The target was a PH domain-containing protein from Nostocaceae.

Target sequence: MKYWRIEGTYLVYIELDYDVPLQFIFTEERLSQWVQHLSEKRWGTPEVIDEFFNAASTWMIQHQKDKVFV

Starting antibody Fv, with heavy (HC) and light (LC) chains each numbered sequentially: VH: EVKLVESGGGLVQPGGSLTLSCATSGFTFSDYNMYWVRQTPEKRLEWVAYISKSSLYIYYSDAVKGRFTISRDNAKNTLFLQMSRLKSEDTAVYYCARNRRGKEFYWGQGTSVTVSS VL: DVVMTQTPLSLPVSLGDQASISCRSSQSLNEFDEDRSLHWYLQKPGQSPKLLIYKVSNRASGVPDRFSGSGSGTDFTLKISRVEAEDLGVYFCSQTLDYEEMTFGGGTKLEIK

Predicted complex (target, then binder):
Amino acid sequence: MKYWRIEGTYLVYIELDYDVPLQFIFTEERLSQWVQHLSEKRWGTPEVIDEFFNAASTWMIQHQKDKVFV
Amino acid sequence: EVKLVESGGGLVQPGGSLTLSCATSGFTFSDYNMYWVRQTPEKRLEWVAYISKSSLYIYYSDAVKGRFTISRDNAKNTLFLQMSRLKSEDTAVYYCARNRRGKEFYWGQGTSVTVSS
Amino acid sequence: DVVMTQTPLSLPVSLGDQASISCRSSQSLNEFDEDRSLHWYLQKPGQSPKLLIYKVSNRASGVPDRFSGSGSGTDFTLKISRVEAEDLGVYFCSQTLDYEEMTFGGGTKLEIK
């Protein structure tokens, strides 16, 4: 990933250390709400948001399949 | 040991200029967002300026916008504040501070700036 | 800009007392799923500020468990369960809503009667 990194249960925007708590993103609705929220940021460019969406979507699907939050 | 050491403060007349430096060591400087924060003679803390890790995002308080310039040299582990058109209201102790994710806030010792006739 | 209002401005206590310091913001610091932009610092006499509590309720490294932070939205509280002499100084709250700009409360001086 170029813009984001995973640290524990957080997705962290590397340049600013803005962190998103992945543990609260259980549904596509919540994911869409986060995408909209981040798109309102001064730094929320299409590239940054697209990488966020892909990373958060992957985490959400993996976490649902595992049934375990770590 | 984490160190942030400010320098360049002094006594200056209104309308004058100063450049503050913050020399850092004991951590990977380029991993941290940096701030200048000042403490007035009344002991109030005022944010002055912010610079992100690669200097991609730079912000100033309204009180200093257009007069001050924050910059960093990641190769030399140094933060700068260029101050111009200084006013009496700029009299303060100036701190540099690092931050990573809120939990790694660390403040330097400060350098004193006095703007007086 | 977010305005941070701290009360009281001065808090005289006896050793062993509980102390409570309030911080209010002019707008909600709730960032979607969490209140996470509110931090507390202690400035001991003759020293620079040091981080005490970050993201409302998380103690910084080395901070004793007699310090606790709480609150949400616009109202936040720092509590000291049993004040010790080393706790003297000025306490500041701050906000960093986007981890960029900051604003600070006016400070609360904790002093022994």

All structures and outcomes here were computed, and none was measured experimentally.

The first candidate combined HC S54G and Y59K in CDR-H2, where the serine hydrogen-bonded to target E15 and the tyrosine lay against target R42. Predicted affinity was lower. Glycine kept only the backbone bond, and lysine hardly reached R42. Losing the hydroxyl and bringing a cation near arginine may both have cost something.

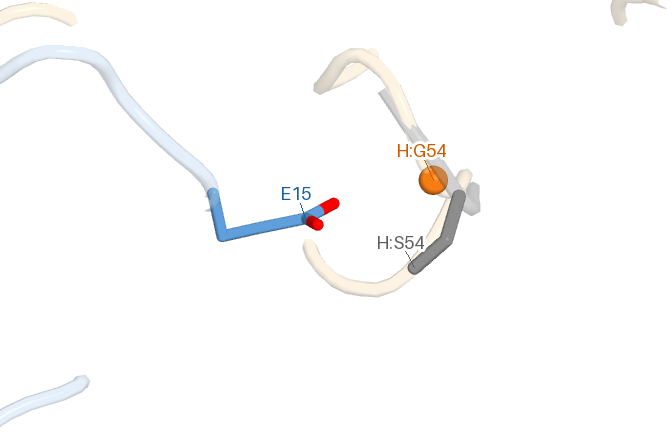
HC S54G beside target E15, with the old side chain gray, the new orange and the target blue. Throughout, dashed lines are the polar contacts of just the one model drawn; only those that persist from model to model count as bonds in the text.

Next came HC R100K with LC D33R, D98Y and Y99L. HC R100 grazed target D17, the aspartates paired with target R30 and K41, and LC Y99 touched target D17, Y18 and D19. These swaps were expected to reduce affinity. Leucine found target L16 and Y18, but both salt bridges vanished, suggesting that this basic patch preferred acidic partners.

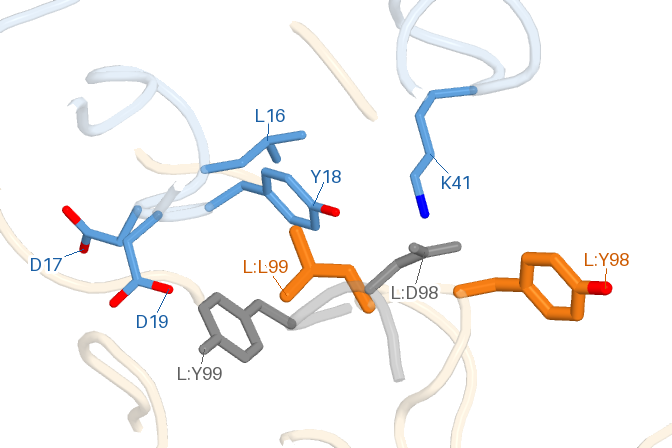
LC Y99L and D98Y near target L16, D17, Y18, D19 and K41.

LC E34Q, T96S and Y99G altered a glutamate touching target Y10 and P21, a threonine without contacts, and that same tyrosine. Predicted affinity rose, and this became the template. The new residues made little contact, but LC E31 now paired with target R30 and LC D33 bonded to target Y18. Removing the bulky ring may have let the loops resettle.

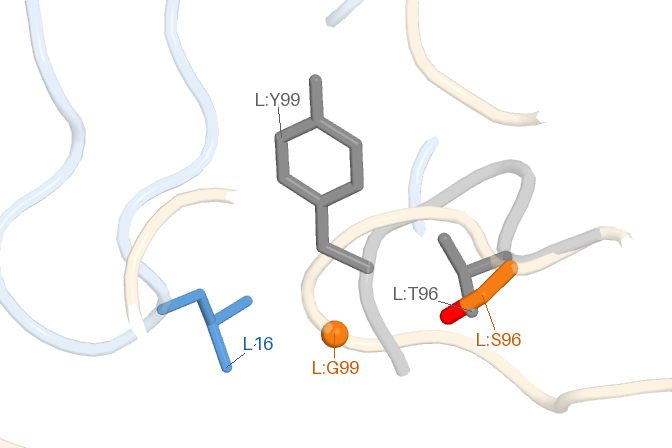
LC Y99G and T96S near target L16, with the old binder overlaid on the new pose.

HC L56T and LC D33G replaced a leucine against target E15 and an aspartate engaging target Y18, H37 and K41. The pair was expected to weaken affinity. Threonine hydrogen-bonded to E15 and LC D35 took over Y18 and H37, but this apparently failed to offset the lost charge pairing.

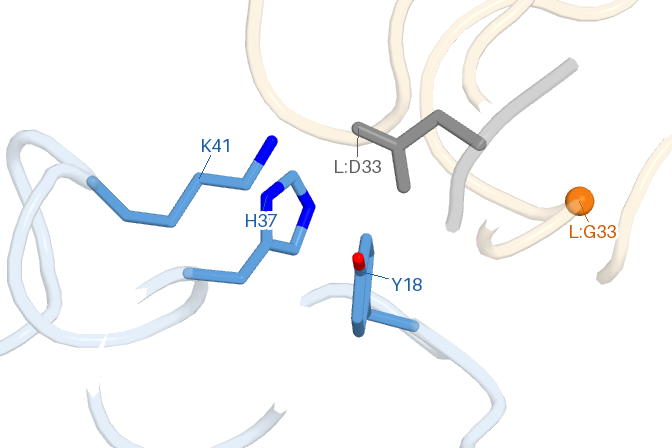
LC D33G near target Y18, H37 and K41.

HC Y59H and LC E31F changed residues that met target R42 and R30, respectively. Predicted affinity fell. Phenylalanine reached target H37 at the expense of a salt bridge, while the smaller histidine ring lost R42. Either loss could have mattered.

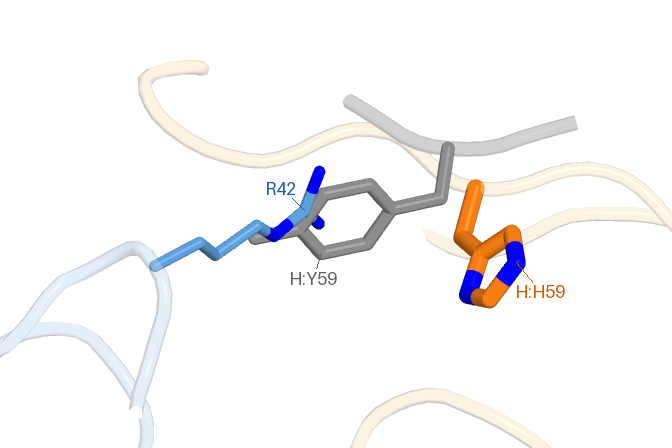
HC Y59H near target R42.

HC F105Y, LC D35P and LC G99D involved positions with little contact, the glycine just brushing target L16 and W43. Predicted affinity was essentially unchanged, and the template stayed. None of the replacements engaged the target, which probably explained the tolerance.

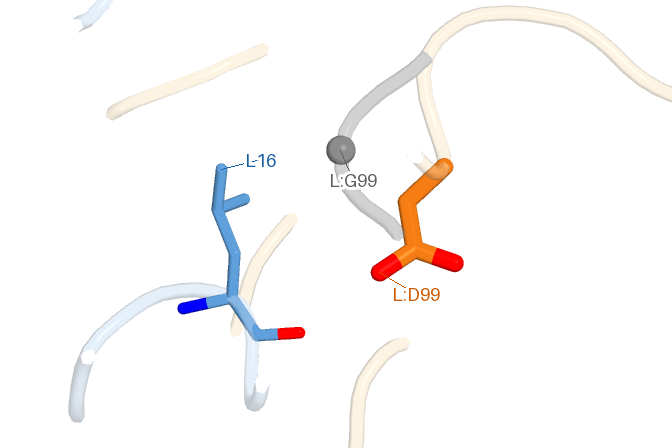
LC G99D near target L16.

LC G99D was then joined by HC N99D, at a noncontacting position, and LC F32L, whose ring lay along target R30, Q33, W34 and H37. The swaps were expected to leave affinity about the same and were not kept. Leucine retained all but R30, apparently enough in this setting.

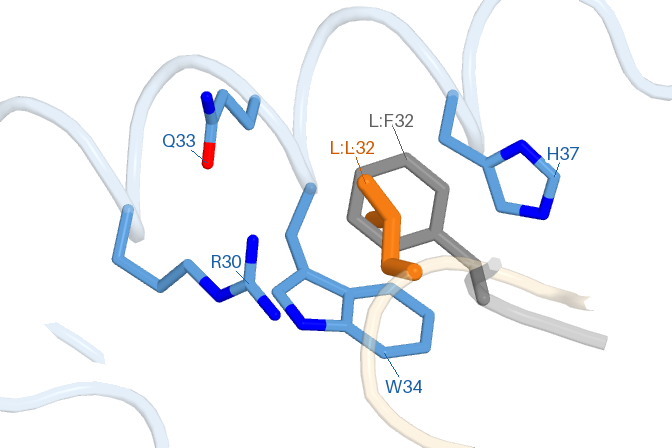
LC F32L against target R30, Q33, W34 and H37.

Another candidate carried HC S54A, Y59W and R101I with LC R36H. The serine and tyrosine met target E15 and R42, HC R101 paired with target E7 and D19, and LC R36 also bound D19. Predicted affinity dropped sharply. Tryptophan spread onto target L16 and W43, but the arginine salt bridges disappeared, probably leaving the acidic patch poorly compensated.

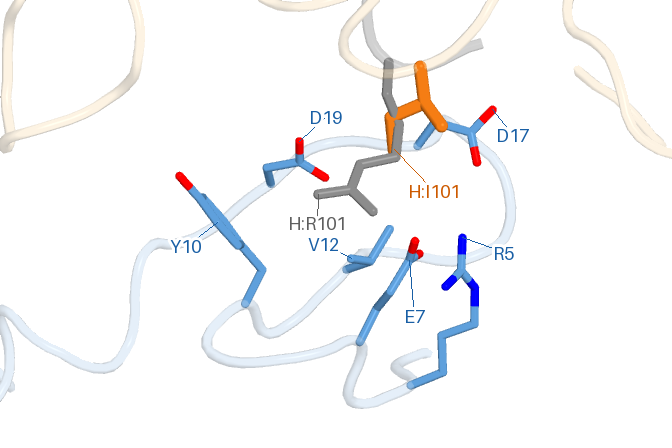
HC R101I near target E7, D17 and D19.

HC Y50F and Y57L changed tyrosines flanking target L16, the latter also touching target E15 and W43 and hydrogen-bonding to Y13. Together they were expected to enhance affinity, and both entered the template. The L16 and W43 contacts survived without the Y13 bond, while LC L97 reached target Y18 and the LC G99 backbone bonded to target R42. Nonpolar side chains plausibly suited the surroundings of L16.

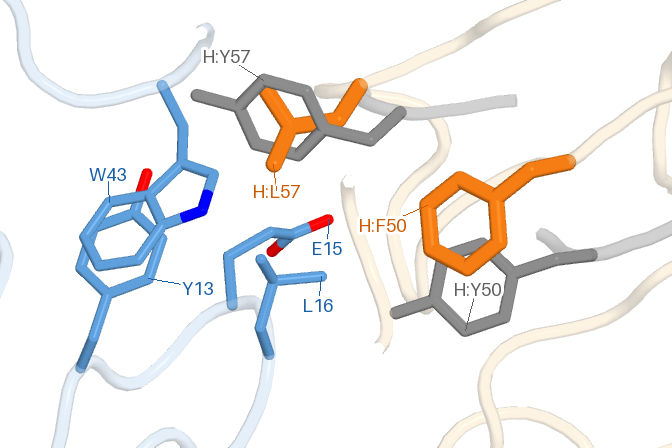
HC Y57L and Y50F around target Y13, E15, L16 and W43.

HC N33D, L56Y, R100G and R101K followed. The first three lay near target E15, L16 or D17, while R101 paired with target E7. Predicted affinity was much lower. Lysine paired with D17 instead, so keeping the charge did not preserve arginine's reach. The new aspartate near E15 may also have been unfavorable.

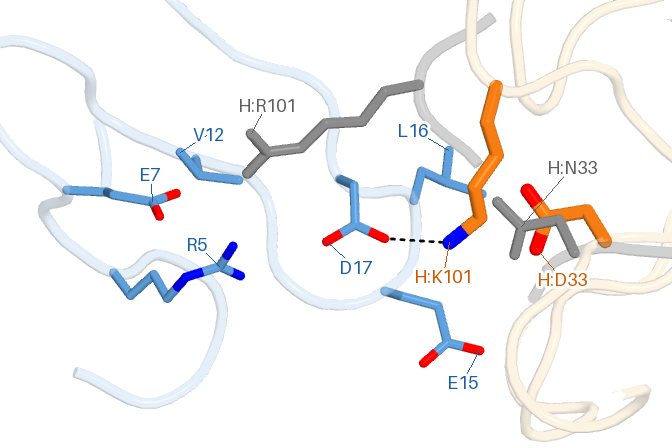
HC R101K and N33D near target E7, E15, L16 and D17.

HC K53D, S54H and Y59W were combined with LC F32L. The lysine bound target D17 and the I14 backbone, the serine E15, the tyrosine R42, and the phenylalanine the helix around W34. A large reduction in affinity was expected. Aspartate put like charge beside E15 and histidine lost the hydrogen bonds there, likely undoing a polar anchor.

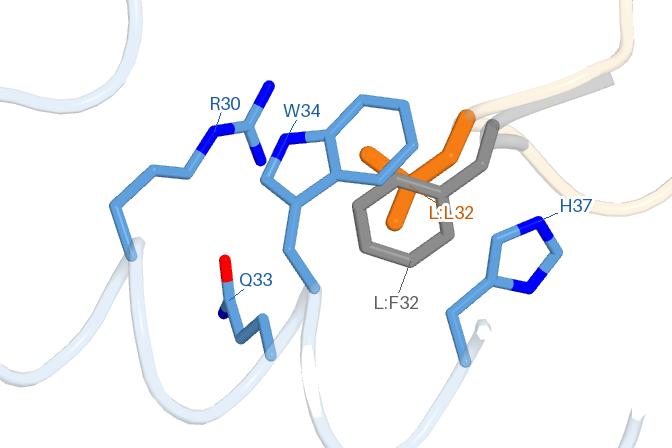
LC F32L near target R30, Q33, W34 and H37.

HC L57Y and R100P came with LC F32L and D35P. HC L57 touched target E15, L16 and W43, LC F32 lay on the helix, and the others contributed little contact. Predicted affinity declined. Tyrosine recovered target Y13, but LC D33 lost its bonds to target Y18 and H37, perhaps because proline reshaped CDR-L1.

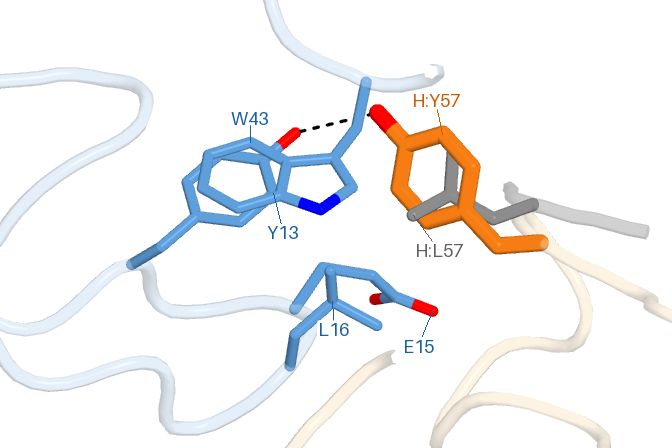
HC L57Y beside target Y13, E15, L16 and W43.

HC R101Y and LC D98N replaced the partner of target E7 and an aspartate grazing target L16 and W43. This candidate was expected to have lower affinity. Tyrosine hydrogen-bonded to target R5 and E7, and asparagine to K41, but neutral bonds seemingly could not replace the salt bridge.

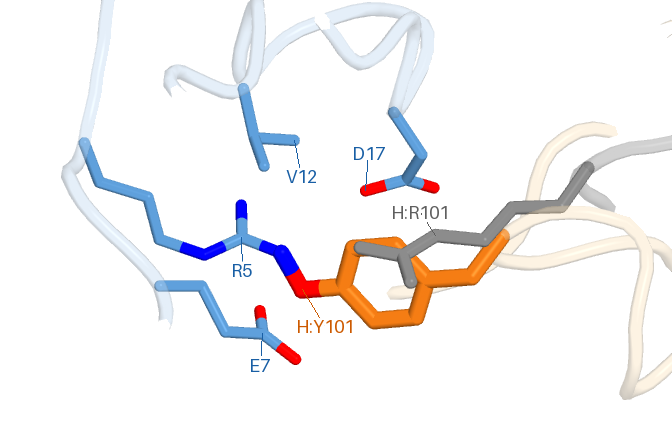
HC R101Y near target R5, E7, V12 and D17.

LC F32L and G99D were tried alone, with the phenylalanine on the target helix and the glycine backbone now bound to target R42. This time predicted affinity was lower. Neither replacement held a contact, and LC D33 lost target Y18 and H37. Their earlier tolerance may have depended on the surrounding sequence.

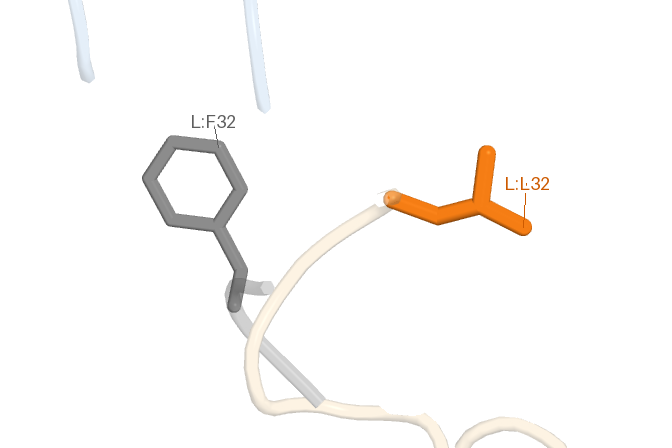
LC F32L, with the old binder overlaid on the new pose and no target residue close enough to draw.

HC S54A, HC L57G and LC L97W altered contacts with target E15, the L16 and W43 patch, and Y18, respectively. They were expected to reduce affinity greatly. Alanine lacked the hydroxyl, glycine left the patch, and tryptophan missed Y18. Lost hydrophobic packing was a likely contributor.

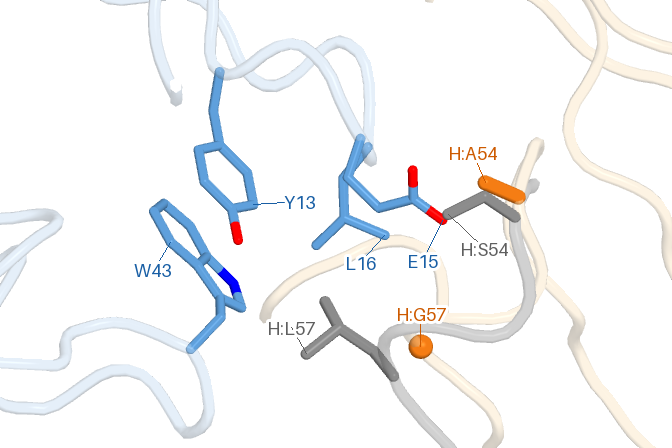
HC L57G and S54A near target Y13, E15, L16 and W43.

HC K53R and LC E100Y changed residues paired with target D17 and K41. Predicted affinity fell steeply. Arginine kept D17 but approached target R5, while tyrosine exchanged K41 for target R42 and W43. Repulsion and the lost salt bridge could both have contributed.

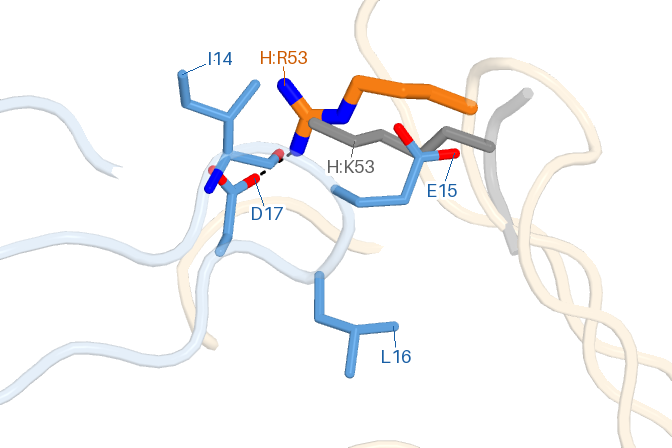
HC K53R near target I14, E15, L16 and D17.

LC E31F, Q34E, R36K and E101D came next. LC E31 paired with target R30, Q34 was free, R36 held target Y18 and D19, and E101 grazed target R42. Predicted affinity was higher, making this the template. Lysine lost contact, but phenylalanine covered target W34 and H37, glutamate engaged Y18, H37 and K41, and aspartate paired with R42. LC D33 took over R30. Since E31F had also appeared in a weaker candidate, the combination probably mattered.

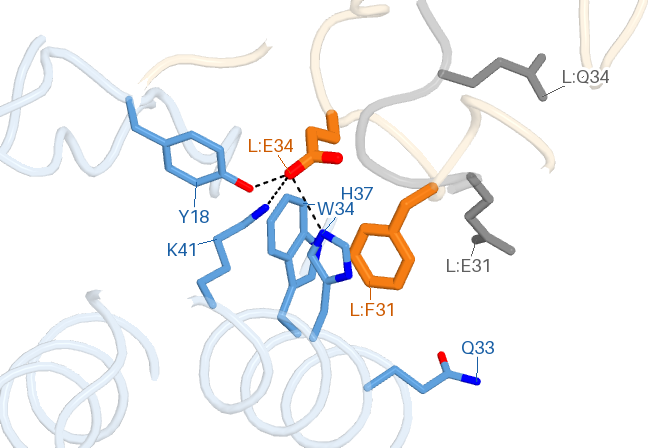
LC Q34E and E31F near target Y18, W34, H37 and K41, with the old binder overlaid on the new pose.

HC L56E, L57R and R101Y were joined by LC D33F. The leucines touched target E15, with L57 also on L16 and W43, while HC R101 paired with target E7 and D19 and LC D33 with R30. The swaps were expected to reduce affinity substantially. Those salt bridges were lost, and like charges approached E15 and R42, probably compounding the damage.

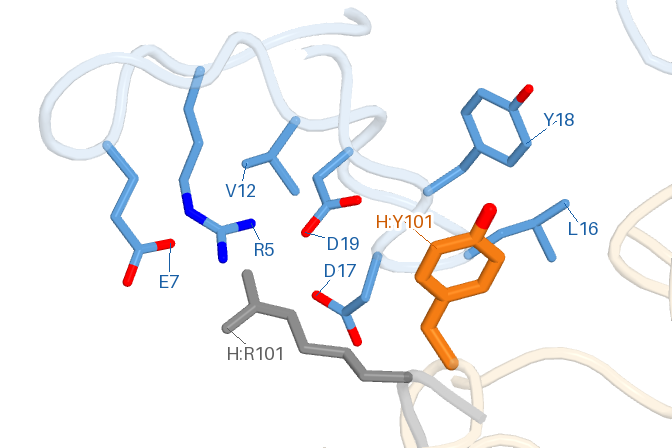
HC R101Y near target E7, D17, Y18 and D19.

The best design, with far higher predicted affinity than the start, carried HC Y50F and Y57L with LC E31F, R36K, T96S, Y99G and E101D, LC E34 having been restored: VH: EVKLVESGGGLVQPGGSLTLSCATSGFTFSDYNMYWVRQTPEKRLEWVAFISKSSLLIYYSDAVKGRFTISRDNAKNTLFLQMSRLKSEDTAVYYCARNRRGKEFYWGQGTSVTVSS VL: DVVMTQTPLSLPVSLGDQASISCRSSQSLNFFDEDKSLHWYLQKPGQSPKLLIYKVSNRASGVPDRFSGSGSGTDFTLKISRVEAEDLGVYFCSQSLDGEDMTFGGGTKLEIK

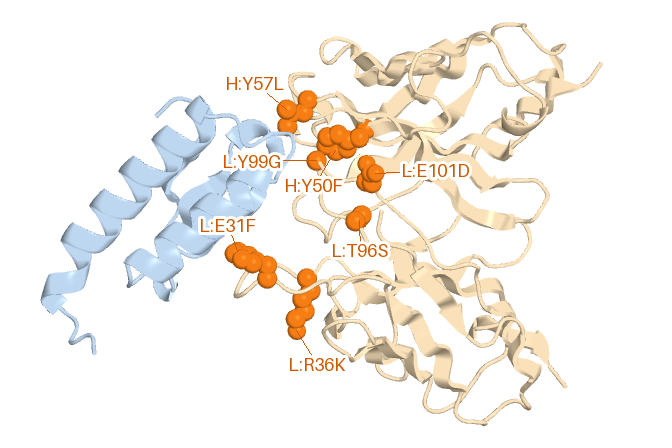
The final complex, with target pale blue, binder pale orange and changed side chains as orange spheres.

The predictions favored a binder matched to each patch of the target, although grouped swaps left individual contributions uncertain. Acidic E7, D17 and D19 were best met by HC R101 and K53, and E15 by the hydroxyls of HC S52 and S54. Target L16 and W43 suited nonpolar HC F50 and L57. Aromatic LC F31 and F32 covered the helix around W34, while LC L97 met Y18. Basic R30, K41 and R42 favored carboxylates at LC 33, 34, 100 and 101, with HC Y59 and the LC G99 backbone also meeting R42. The predictions argued against removing the cationic anchors, placing like charges beside E15 or R42, stripping the side chain from HC 57, and trading salt bridges for bulk.